# Mutating a minibinder against a putative gamma-glutamylcyclotransferase

The starting design is an 80-residue, four-helix minibinder set against a putative gamma-glutamylcyclotransferase from Pseudomonadota. All structures and binding outcomes described here are computed rather than measured.

Target sequence: MRFFFYGTLLDPDVTALVLGRRMAPGMFQRAILPGHARWRVQGGSYPIVVPDARAEVVGAVVSGLSQRDIERLARYEGPGYRIAPLKVKLGGVTTVVSVFEPVKSRLQPSRDVWDLHQWQLQAKRAFISRVRAALSAPPAYSRP

Starting binder sequence: MEAARRKLRLFARLARSGGEREYAEVSDEVARLLSRLSDEEAEEVLDEAEEDFERENPDAGIEEIAGFMGGLYELRRRAR

Co-folded model of the target and the binder:
């Protein structure tokens, strides 16, 4: 199963934490999601993509994911997301891949364009710290 | 600290369901309230906000929680 990443999972440190290992760079292939724009989510530092006929989103398709890897990604995204098919341009060819998409329209885009490089400079450090802590913690009800 | 806790609960609710203007107004107030706290007090209030967010949003995954908390740290940093 091949997945399209358009947000924080584009960062190799995030994927290394989530999957428990560093992925080889060749496992990420540049891909384009046409007809969509990428915005920062209101109340968060991560992005959402929304339909916009005049725009496109540059992301990556990742291959070679095991079922365990997919379960780890699902934990990272949470039960508010589902795996769905998505058409992207991979090497100029329209290709159907998988994506985690919100189950409901519960997230609101802000007016800020989400940019990976800017996120890496401004938000990544705090974000990575929280992700690392969450991946190491027991279930919430057992916290002191 | 109590005023900050109360406003942070409203902020978390508005992040998902609030209008843009109301969200922006509450964000500015949260930033101002957090800027008045010591580092230790702010950490305590932010930890409580995280627990409240998780309780009120059981469908939130690690990315959403980390993103919410990152937004709060940015508001505090901006206000200093």
């Amino acid at each position: 199963m091949r997945f399209f990443f358009y947000g924080t999972l584009l960062d190799p440190d995030v994927t290394a934490l989530v999957l428990g290992r560093r992925m080889a760079p060749g496992m990420f292939q540049r891909a384009i999601l046409p007809g969509h724009a990428r915005w920062r989510v209101q109340g968060g530092s991560y992005p959402i993509v929304v339909p916009d006929a005049r725009a496109e989103v540059v992301g990556a398709v990742v291959s070679g994911l095991s079922q365990r890897d997919i379960e780890r990604l699902a934990r990272y995204e949470g039960p508010g997301y589902r795996i769905a098919p998505l058409k992207v341009k991979l090497g100029g060819v329209t290709t159907v891949v998988s994506v985690f998409e919100p189950v409901k329209s519960r997230l609101q885009p802000s007016r800020d364009v989400w940019d990976l490089h800017q996120w890496q400079l401004q938000a990544k450090r705090a974000f990575i710290s929280r992700v690392r802590a969450a991946l190491s913690a027991p279930p919430a009800y057992s916290r002191p | 600290m109590e005023a900050a806790r109360r406003k942070l609960r409203l902020f978390a609710r508005l992040a998902r369901s609030g209008g843009e203007r109301e969200y922006a107004e509450v964000s500015d107030e949260v930033a101002r309230l957090l800027s008045r706290l010591s580092d230790e007090e702010a950490e305590e209030v932010l930890d409580e906000a995280e627990e409240d967010f998780e309780r009120e949003n059981p469908d939130a995954g690690i990315e959403e929680i980390a993103g919410f908390m990152g937004g709060l740290y940015e508001l505090r940093r901006r206000a200093r």

Helix 4 supplies the main contacts. Binder I62 nestles among target R75, Y76, V131, A134 and L135, while binder E63 hydrogen-bonds to target T8 and lies against target Y46, Y76 and F127. Around the end of helix 1, the binder backbone hydrogen-bonds to target Q42 and Q108. Salt bridges join binder E20 to target R111, binder E50 to target R130, and binder D59 and E64 to target R106.

Each trial mutates the reference, meaning the best binder so far.

## Trial 1: E54->Q and D59->G

What E54->Q and D59->G produce is tighter predicted binding. Binder D59 gives up its salt bridge to target R106 and its backbone hydrogen bond with target G80, leaving a glycine that skims target G78, P79 and G80. Position 54 has no steady contact before or after, and binder A15 loses its bond to target Q42. These losses do not explain the gain, although glycine may relax the loop before helix 4. Both mutations are carried forward.

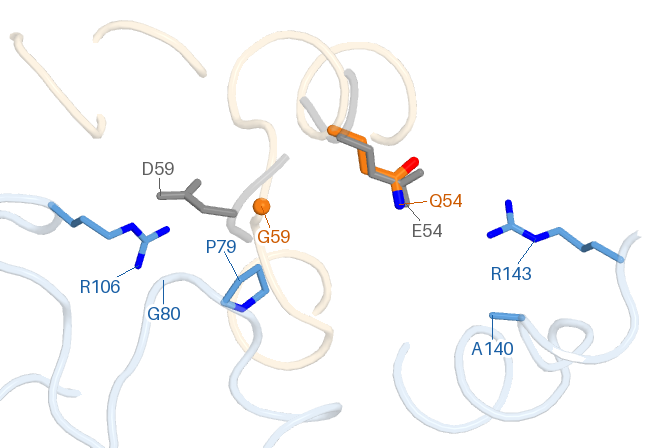
Binder D59->G and E54->Q, with old side chains in gray, new ones in orange, and target P79, G80, R106, A140 and R143 in blue. Only one of the repeated predictions is pictured each time, with dashes for its possible hydrogen bonds; the text goes by what most predictions agree on, which may be fewer bonds.

## Trial 2: Y23->K and E64->D

For Y23->K with E64->D, the computed verdict is strongly destabilizing for binding. In the reference, binder Y23 rests on target Q42 and G43, while binder E64 meets target Y46 and R106. The variant cannot be placed reliably. Losing the ring, shortening the acid, or both could be responsible.

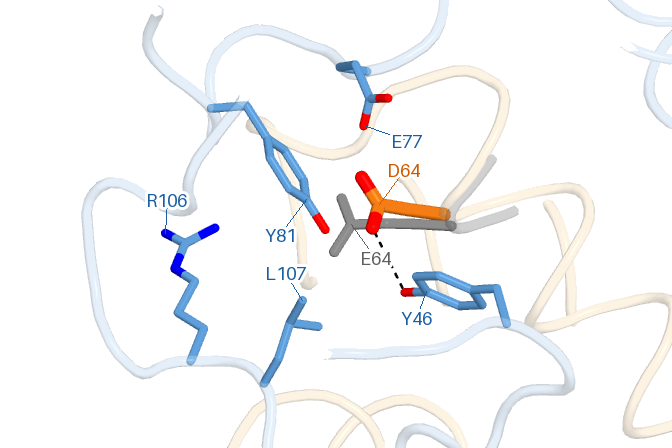
Binder E64->D with target Y46, E77, Y81, R106 and L107.

## Trial 3: E20->F and I62->A

Computationally, the binder carrying E20->F and I62->A binds less well than the reference. Binder F20 still leans on target R111 but cannot form a salt bridge. Binder A62 keeps its backbone bond and packing with target Y76 but no longer reaches the rest of the pocket. Either loss could matter.

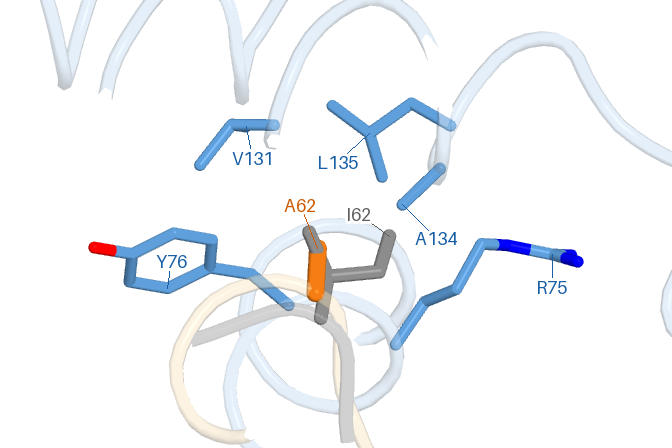
Binder I62->A with target R75, Y76, V131, A134 and L135.

## Trial 4: G18->D and E50->Y

Together, G18->D and E50->Y produce weaker predicted binding. Binder position 18 trades its backbone bond to target Q42 for a glancing contact with target Q108, and position 50 loses its salt bridge to target R130. Nearby, binder S17 gains a bond to target Q42 and binder R16 releases target Q108. The cost may lie in the rearranged loop or the missing charge pair.

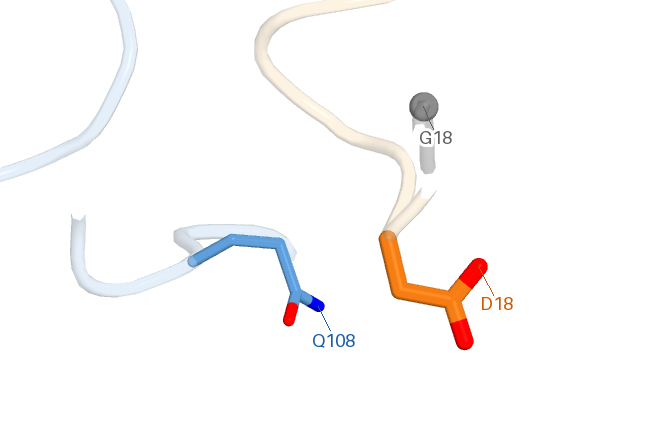
Binder G18->D near target Q108, with the old binder laid onto the new pose.

## Trial 5: D47->E and A66->F

The pairing of D47->E and A66->F is modelled as destabilizing for binding. Binder position 47 loses only a faint contact with target R130. Binder A66 touches target F127 and R130, and phenylalanine extends that reach to target V131 and A134. However, binder I62, E63 and M69 each lose a packing contact, suggesting that the ring crowds its neighbors.

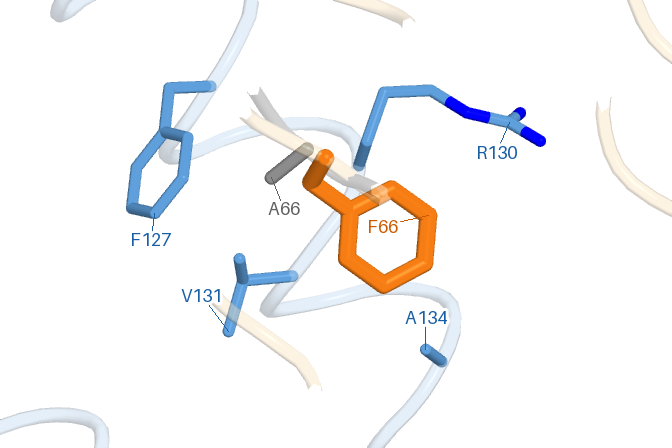
Binder A66->F with target F127, R130, V131 and A134.

## Trial 6: E63->D

The binder carrying E63->D is predicted to bind far less well than the reference. No dependable bound arrangement emerges. Aspartate keeps the charge but is one methylene shorter, so glutamate's length is probably needed to reach target T8 while lying against target Y46, Y76 and F127.

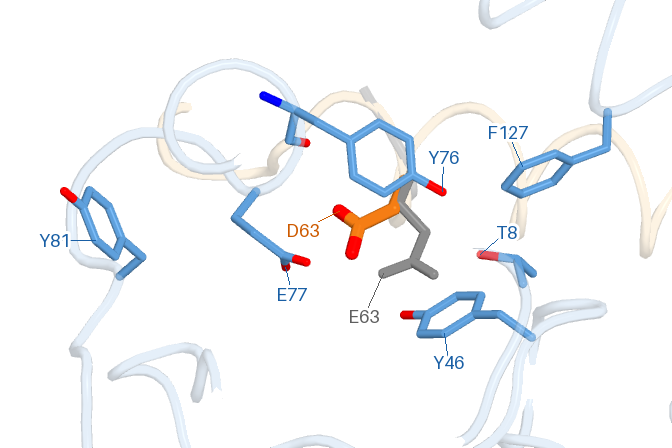
Binder E63->D with target T8, Y46, Y76 and F127.

## Trial 7: L14->M and I62->A

What L14->M and I62->A yield is weaker computed binding. Binder position 14 keeps its backbone bond to target Q42, whereas binder A62 again loses touch with target R75, V131, A134 and L135. An underfilled pocket is the likelier cause, although I62->A is not tested alone.

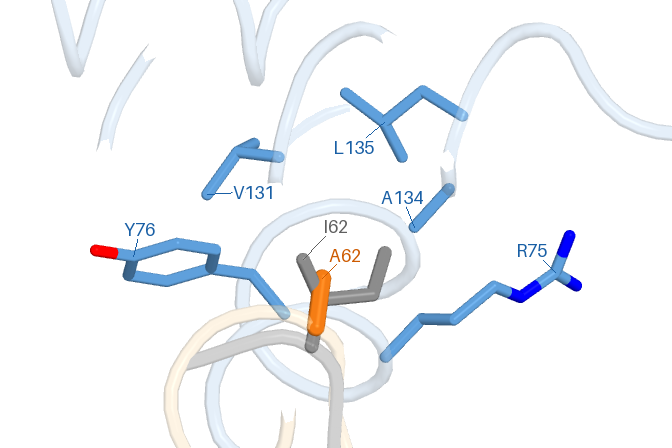
Binder I62->A among target R75, Y76, V131, A134 and L135.

## Trial 8: Y73->I

For Y73->I, the predicted verdict is neutral for binding. The binder's tyrosine lies against target R130, while isoleucine meets target A126 instead. One contact appears to compensate for the other, and the reference stands.

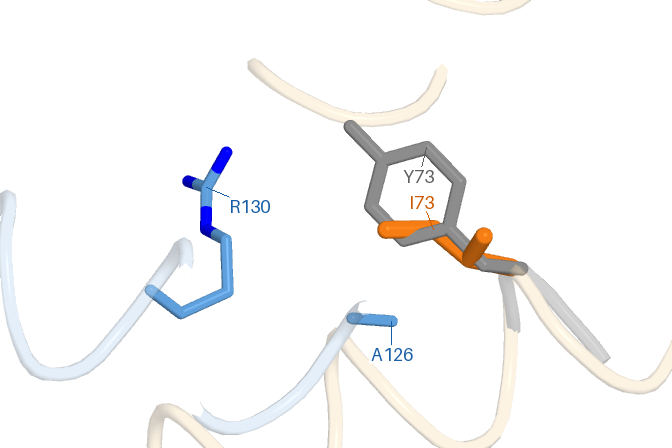
Binder Y73->I with target A126 and R130.

## Trial 9: I62->V and A66->M

Computationally, the binder with I62->V and A66->M binds much less favorably than the reference. Its placement is too uncertain to assign contacts. Valine may underfill the pocket beside target Y76, and methionine may crowd target F127, but their effects cannot be separated.

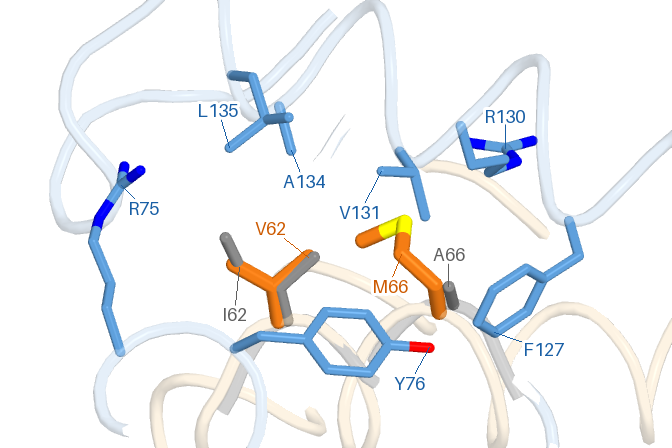
Binder I62->V and A66->M with target Y76, F127, R130, V131, A134 and L135.

## Trial 10: F68->A

F68->A leaves predicted binding essentially unaltered. Both side chains only graze target G43 and G44, so the ring seems to add little to the interface. Binder A15 regains its bond to target Q42, while binder M69 slips off target R130. The mutation is not kept.

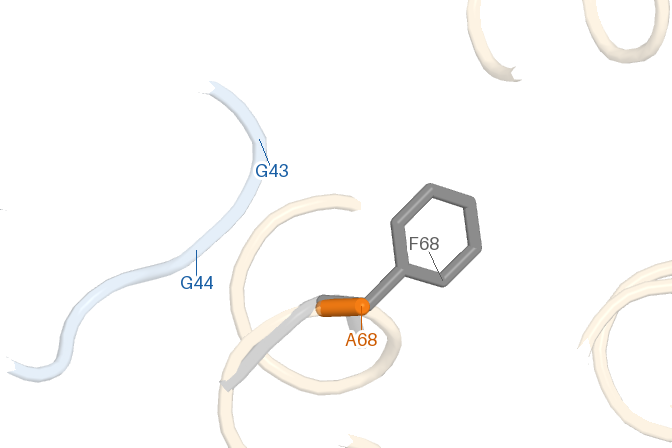
Binder F68->A with target G43 and G44.

## Trial 11: L14->T

The change L14->T is modelled as neutral for binding. This binder position hydrogen-bonds to target Q42 through its backbone, which threonine does too. That probably explains the tolerance, and the reference retains leucine.

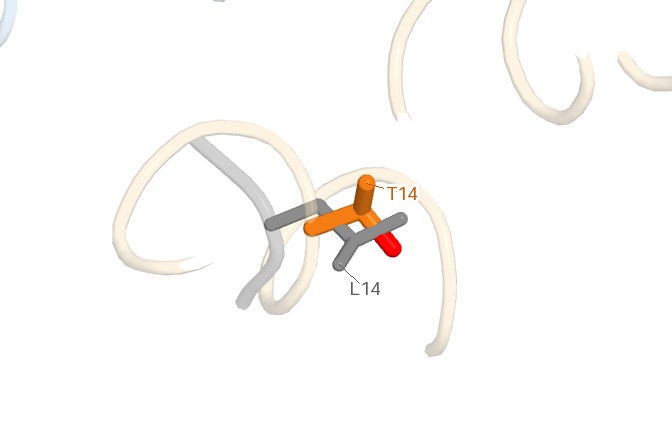
Binder L14->T, with no target residue close enough to be drawn.

## Trial 12: Y23->F

Computationally, the binder carrying Y23->F binds more favorably than the reference. The ring stays against target Q42 and G43 but loses its hydrogen bond to the latter's backbone. Binder A15 gains a bond to target Q42, and binder R16 loses one to target Q108. The hydroxyl may cost more to strip of water than its bond repays. This variant becomes the reference.

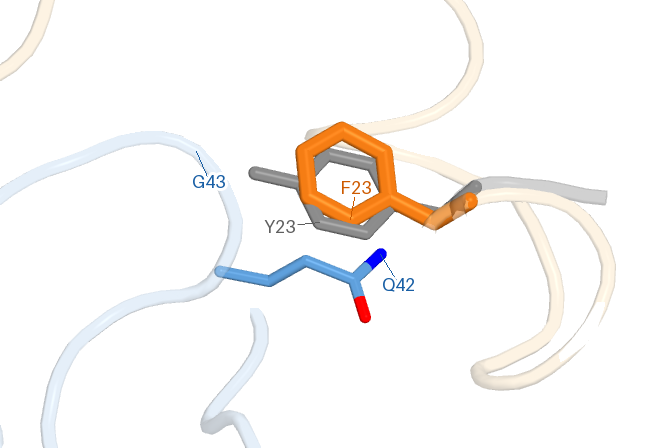
Binder Y23->F with target Q42 and G43.

## Trial 13: E64->D

What E64->D produces on its own is weaker predicted binding. Aspartate preserves the salt bridge to target R106 and the packing with target Y46, even adding a hydrogen bond to that tyrosine. Binder Y73, however, leaves target R130, so the shorter acid may pull helix 4 slightly out of position. The larger loss in trial 2 hints that Y23->K also does harm.

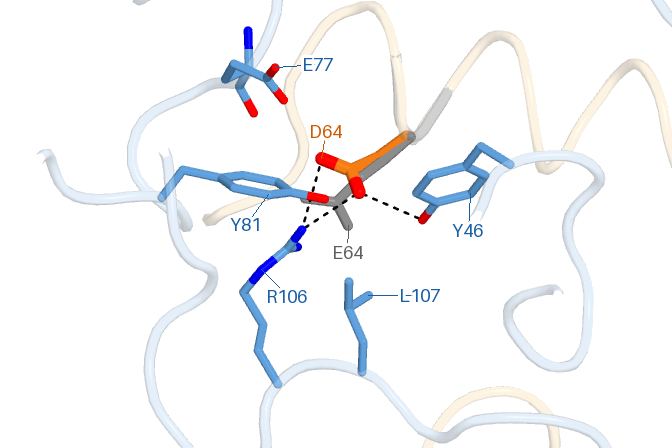
Binder E64->D beside target Y46, E77, Y81, R106 and L107.

## Trial 14: E20->L

For E20->L, the computed verdict is severely destabilizing for binding. Binder E20 lies along target R111 and pairs with its charge, whereas the leucine variant finds no convincing position on the target. A nonpolar side chain apparently cannot replace this salt bridge.

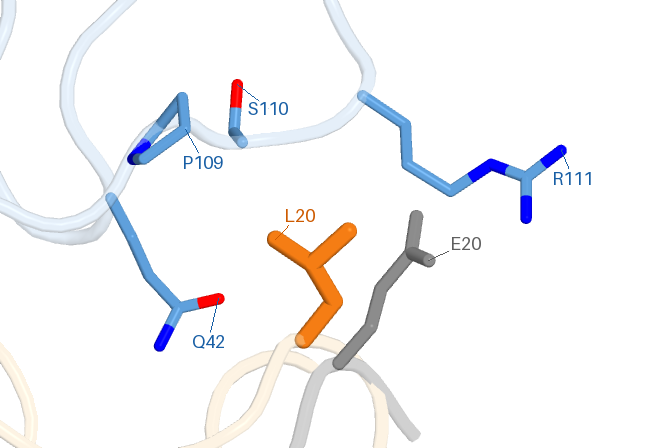
Binder E20->L, laid onto the earlier design's pose, with target Q42, P109, S110 and R111.

## Trial 15: E74->K

The binder carrying E74->K is expected to bind far more weakly than the reference. Binder E74 only brushes target Q122, lysine makes no lasting contact, and binder Y73 parts from target R130. Such small changes do not explain so large a loss, though added positive charge may be repelled by this arginine-rich site.

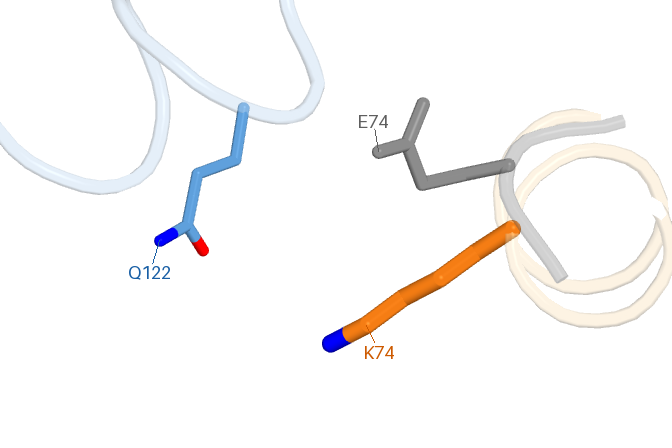
Binder E74->K with target Q122.

## Trial 16: G61->S

G61->S produces weaker modelled binding. The binder's glycine, just before helix 4, lightly touches target R75 through G78, and serine settles against target E77. Despite that contact, the turn may need glycine's small size or backbone freedom.

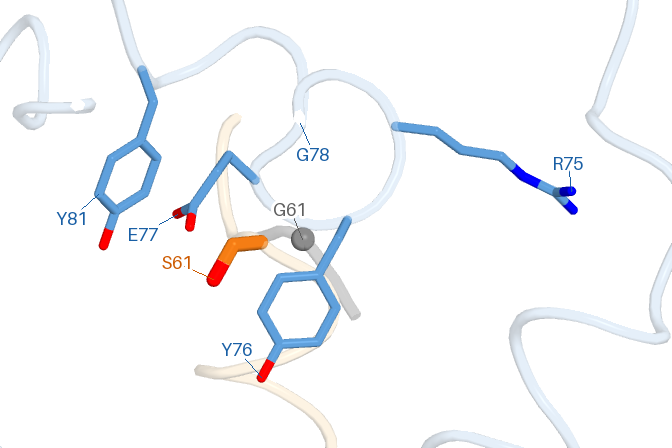
Binder G61->S with target R75, Y76, E77, G78 and Y81.

## Trial 17: G70->A

For G70->A, the predicted verdict is strongly stabilizing for binding. Glycine scarcely reaches target A126 and R130, whereas alanine sits against target A126 and F127. The methyl group plausibly fills a gap and steadies helix 4. Binder A66 leaves target R130, but binder F11 now meets target G43, and binder A15 and R16 gain backbone bonds to target Q108. The mutation joins the reference.

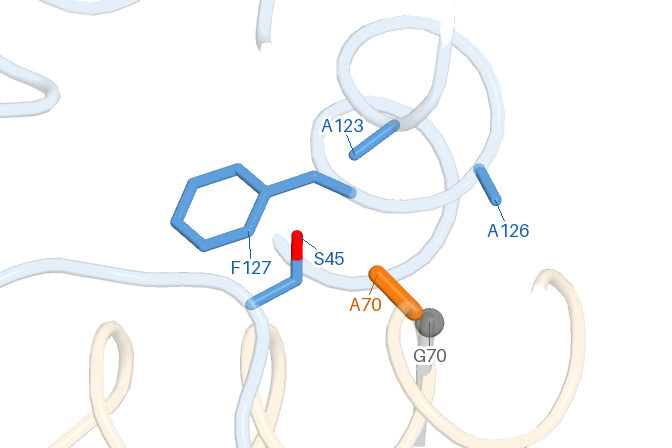
Binder G70->A with target S45, A123, A126 and F127.

## Trial 18: F23->Y

Computationally, the binder with the reversal F23->Y binds less well than the reference. The hydrogen bond to the backbone of target G43 returns, but binder F11 loses contact with that glycine, and binder A15 and G18 lose their bonds to target Q108. As in trial 12, the hydroxyl seems to cost more than it gives, so phenylalanine stays.

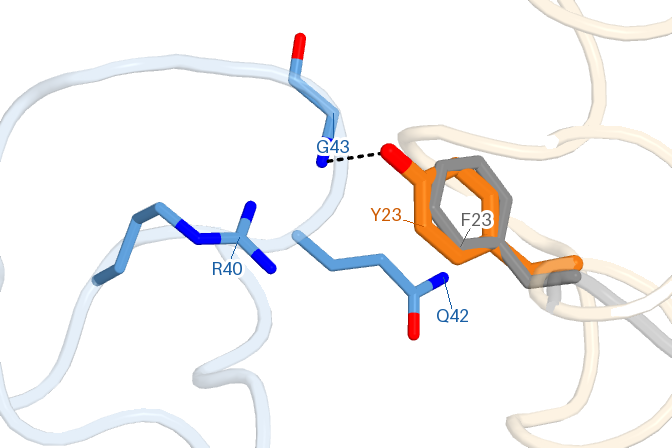
Binder F23->Y with target R40, Q42 and G43.

## The final design

The best design comes from trial 17 and carries Y23->F, E54->Q, D59->G and G70->A. It is predicted to bind far better than the start, with a confidently modelled interface.

Final binder sequence: MEAARRKLRLFARLARSGGEREFAEVSDEVARLLSRLSDEEAEEVLDEAEEDFQRENPGAGIEEIAGFMAGLYELRRRAR

In this model, binder Q54 hydrogen-bonds to target R143, and binder G59 makes a backbone bond with target G80. Binder E74 forms a salt bridge with target R40 and a hydrogen bond to target S45, which may help explain trial 15.

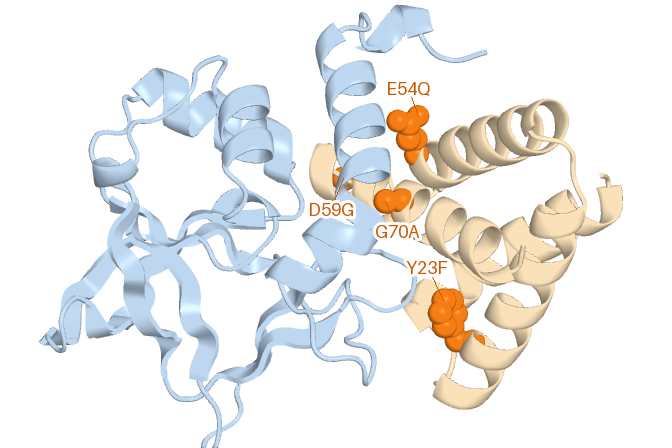
The whole final complex, with the target in pale blue, the binder in pale orange, and side chains that differ from the start as orange spheres.

## What this target wants from a binder

The predictions favor a closely fitted helix 4. On the binder, that means isoleucine at 62 for the pocket beside target Y76, full-length glutamates at 63 and 64, and alanines at 66 and 70 facing target F127. The evidence for 62 and 66 comes only from paired mutations. Glycine is preferred to serine at binder position 61, and glycine at 59 is favored in combination with glutamine at 54.

Beyond that core, the predictions favor phenylalanine at binder position 23, backbone hydrogen bonds to target Q42 and Q108, and acids opposite the target's arginines, especially binder E20 and E74. Binder positions 14, 68 and 73 tolerate the single mutations tried. The changes to avoid are shortening the acids at 63 and 64, removing or reversing the charge at 20 or 74, and probably shrinking 62 or enlarging 66.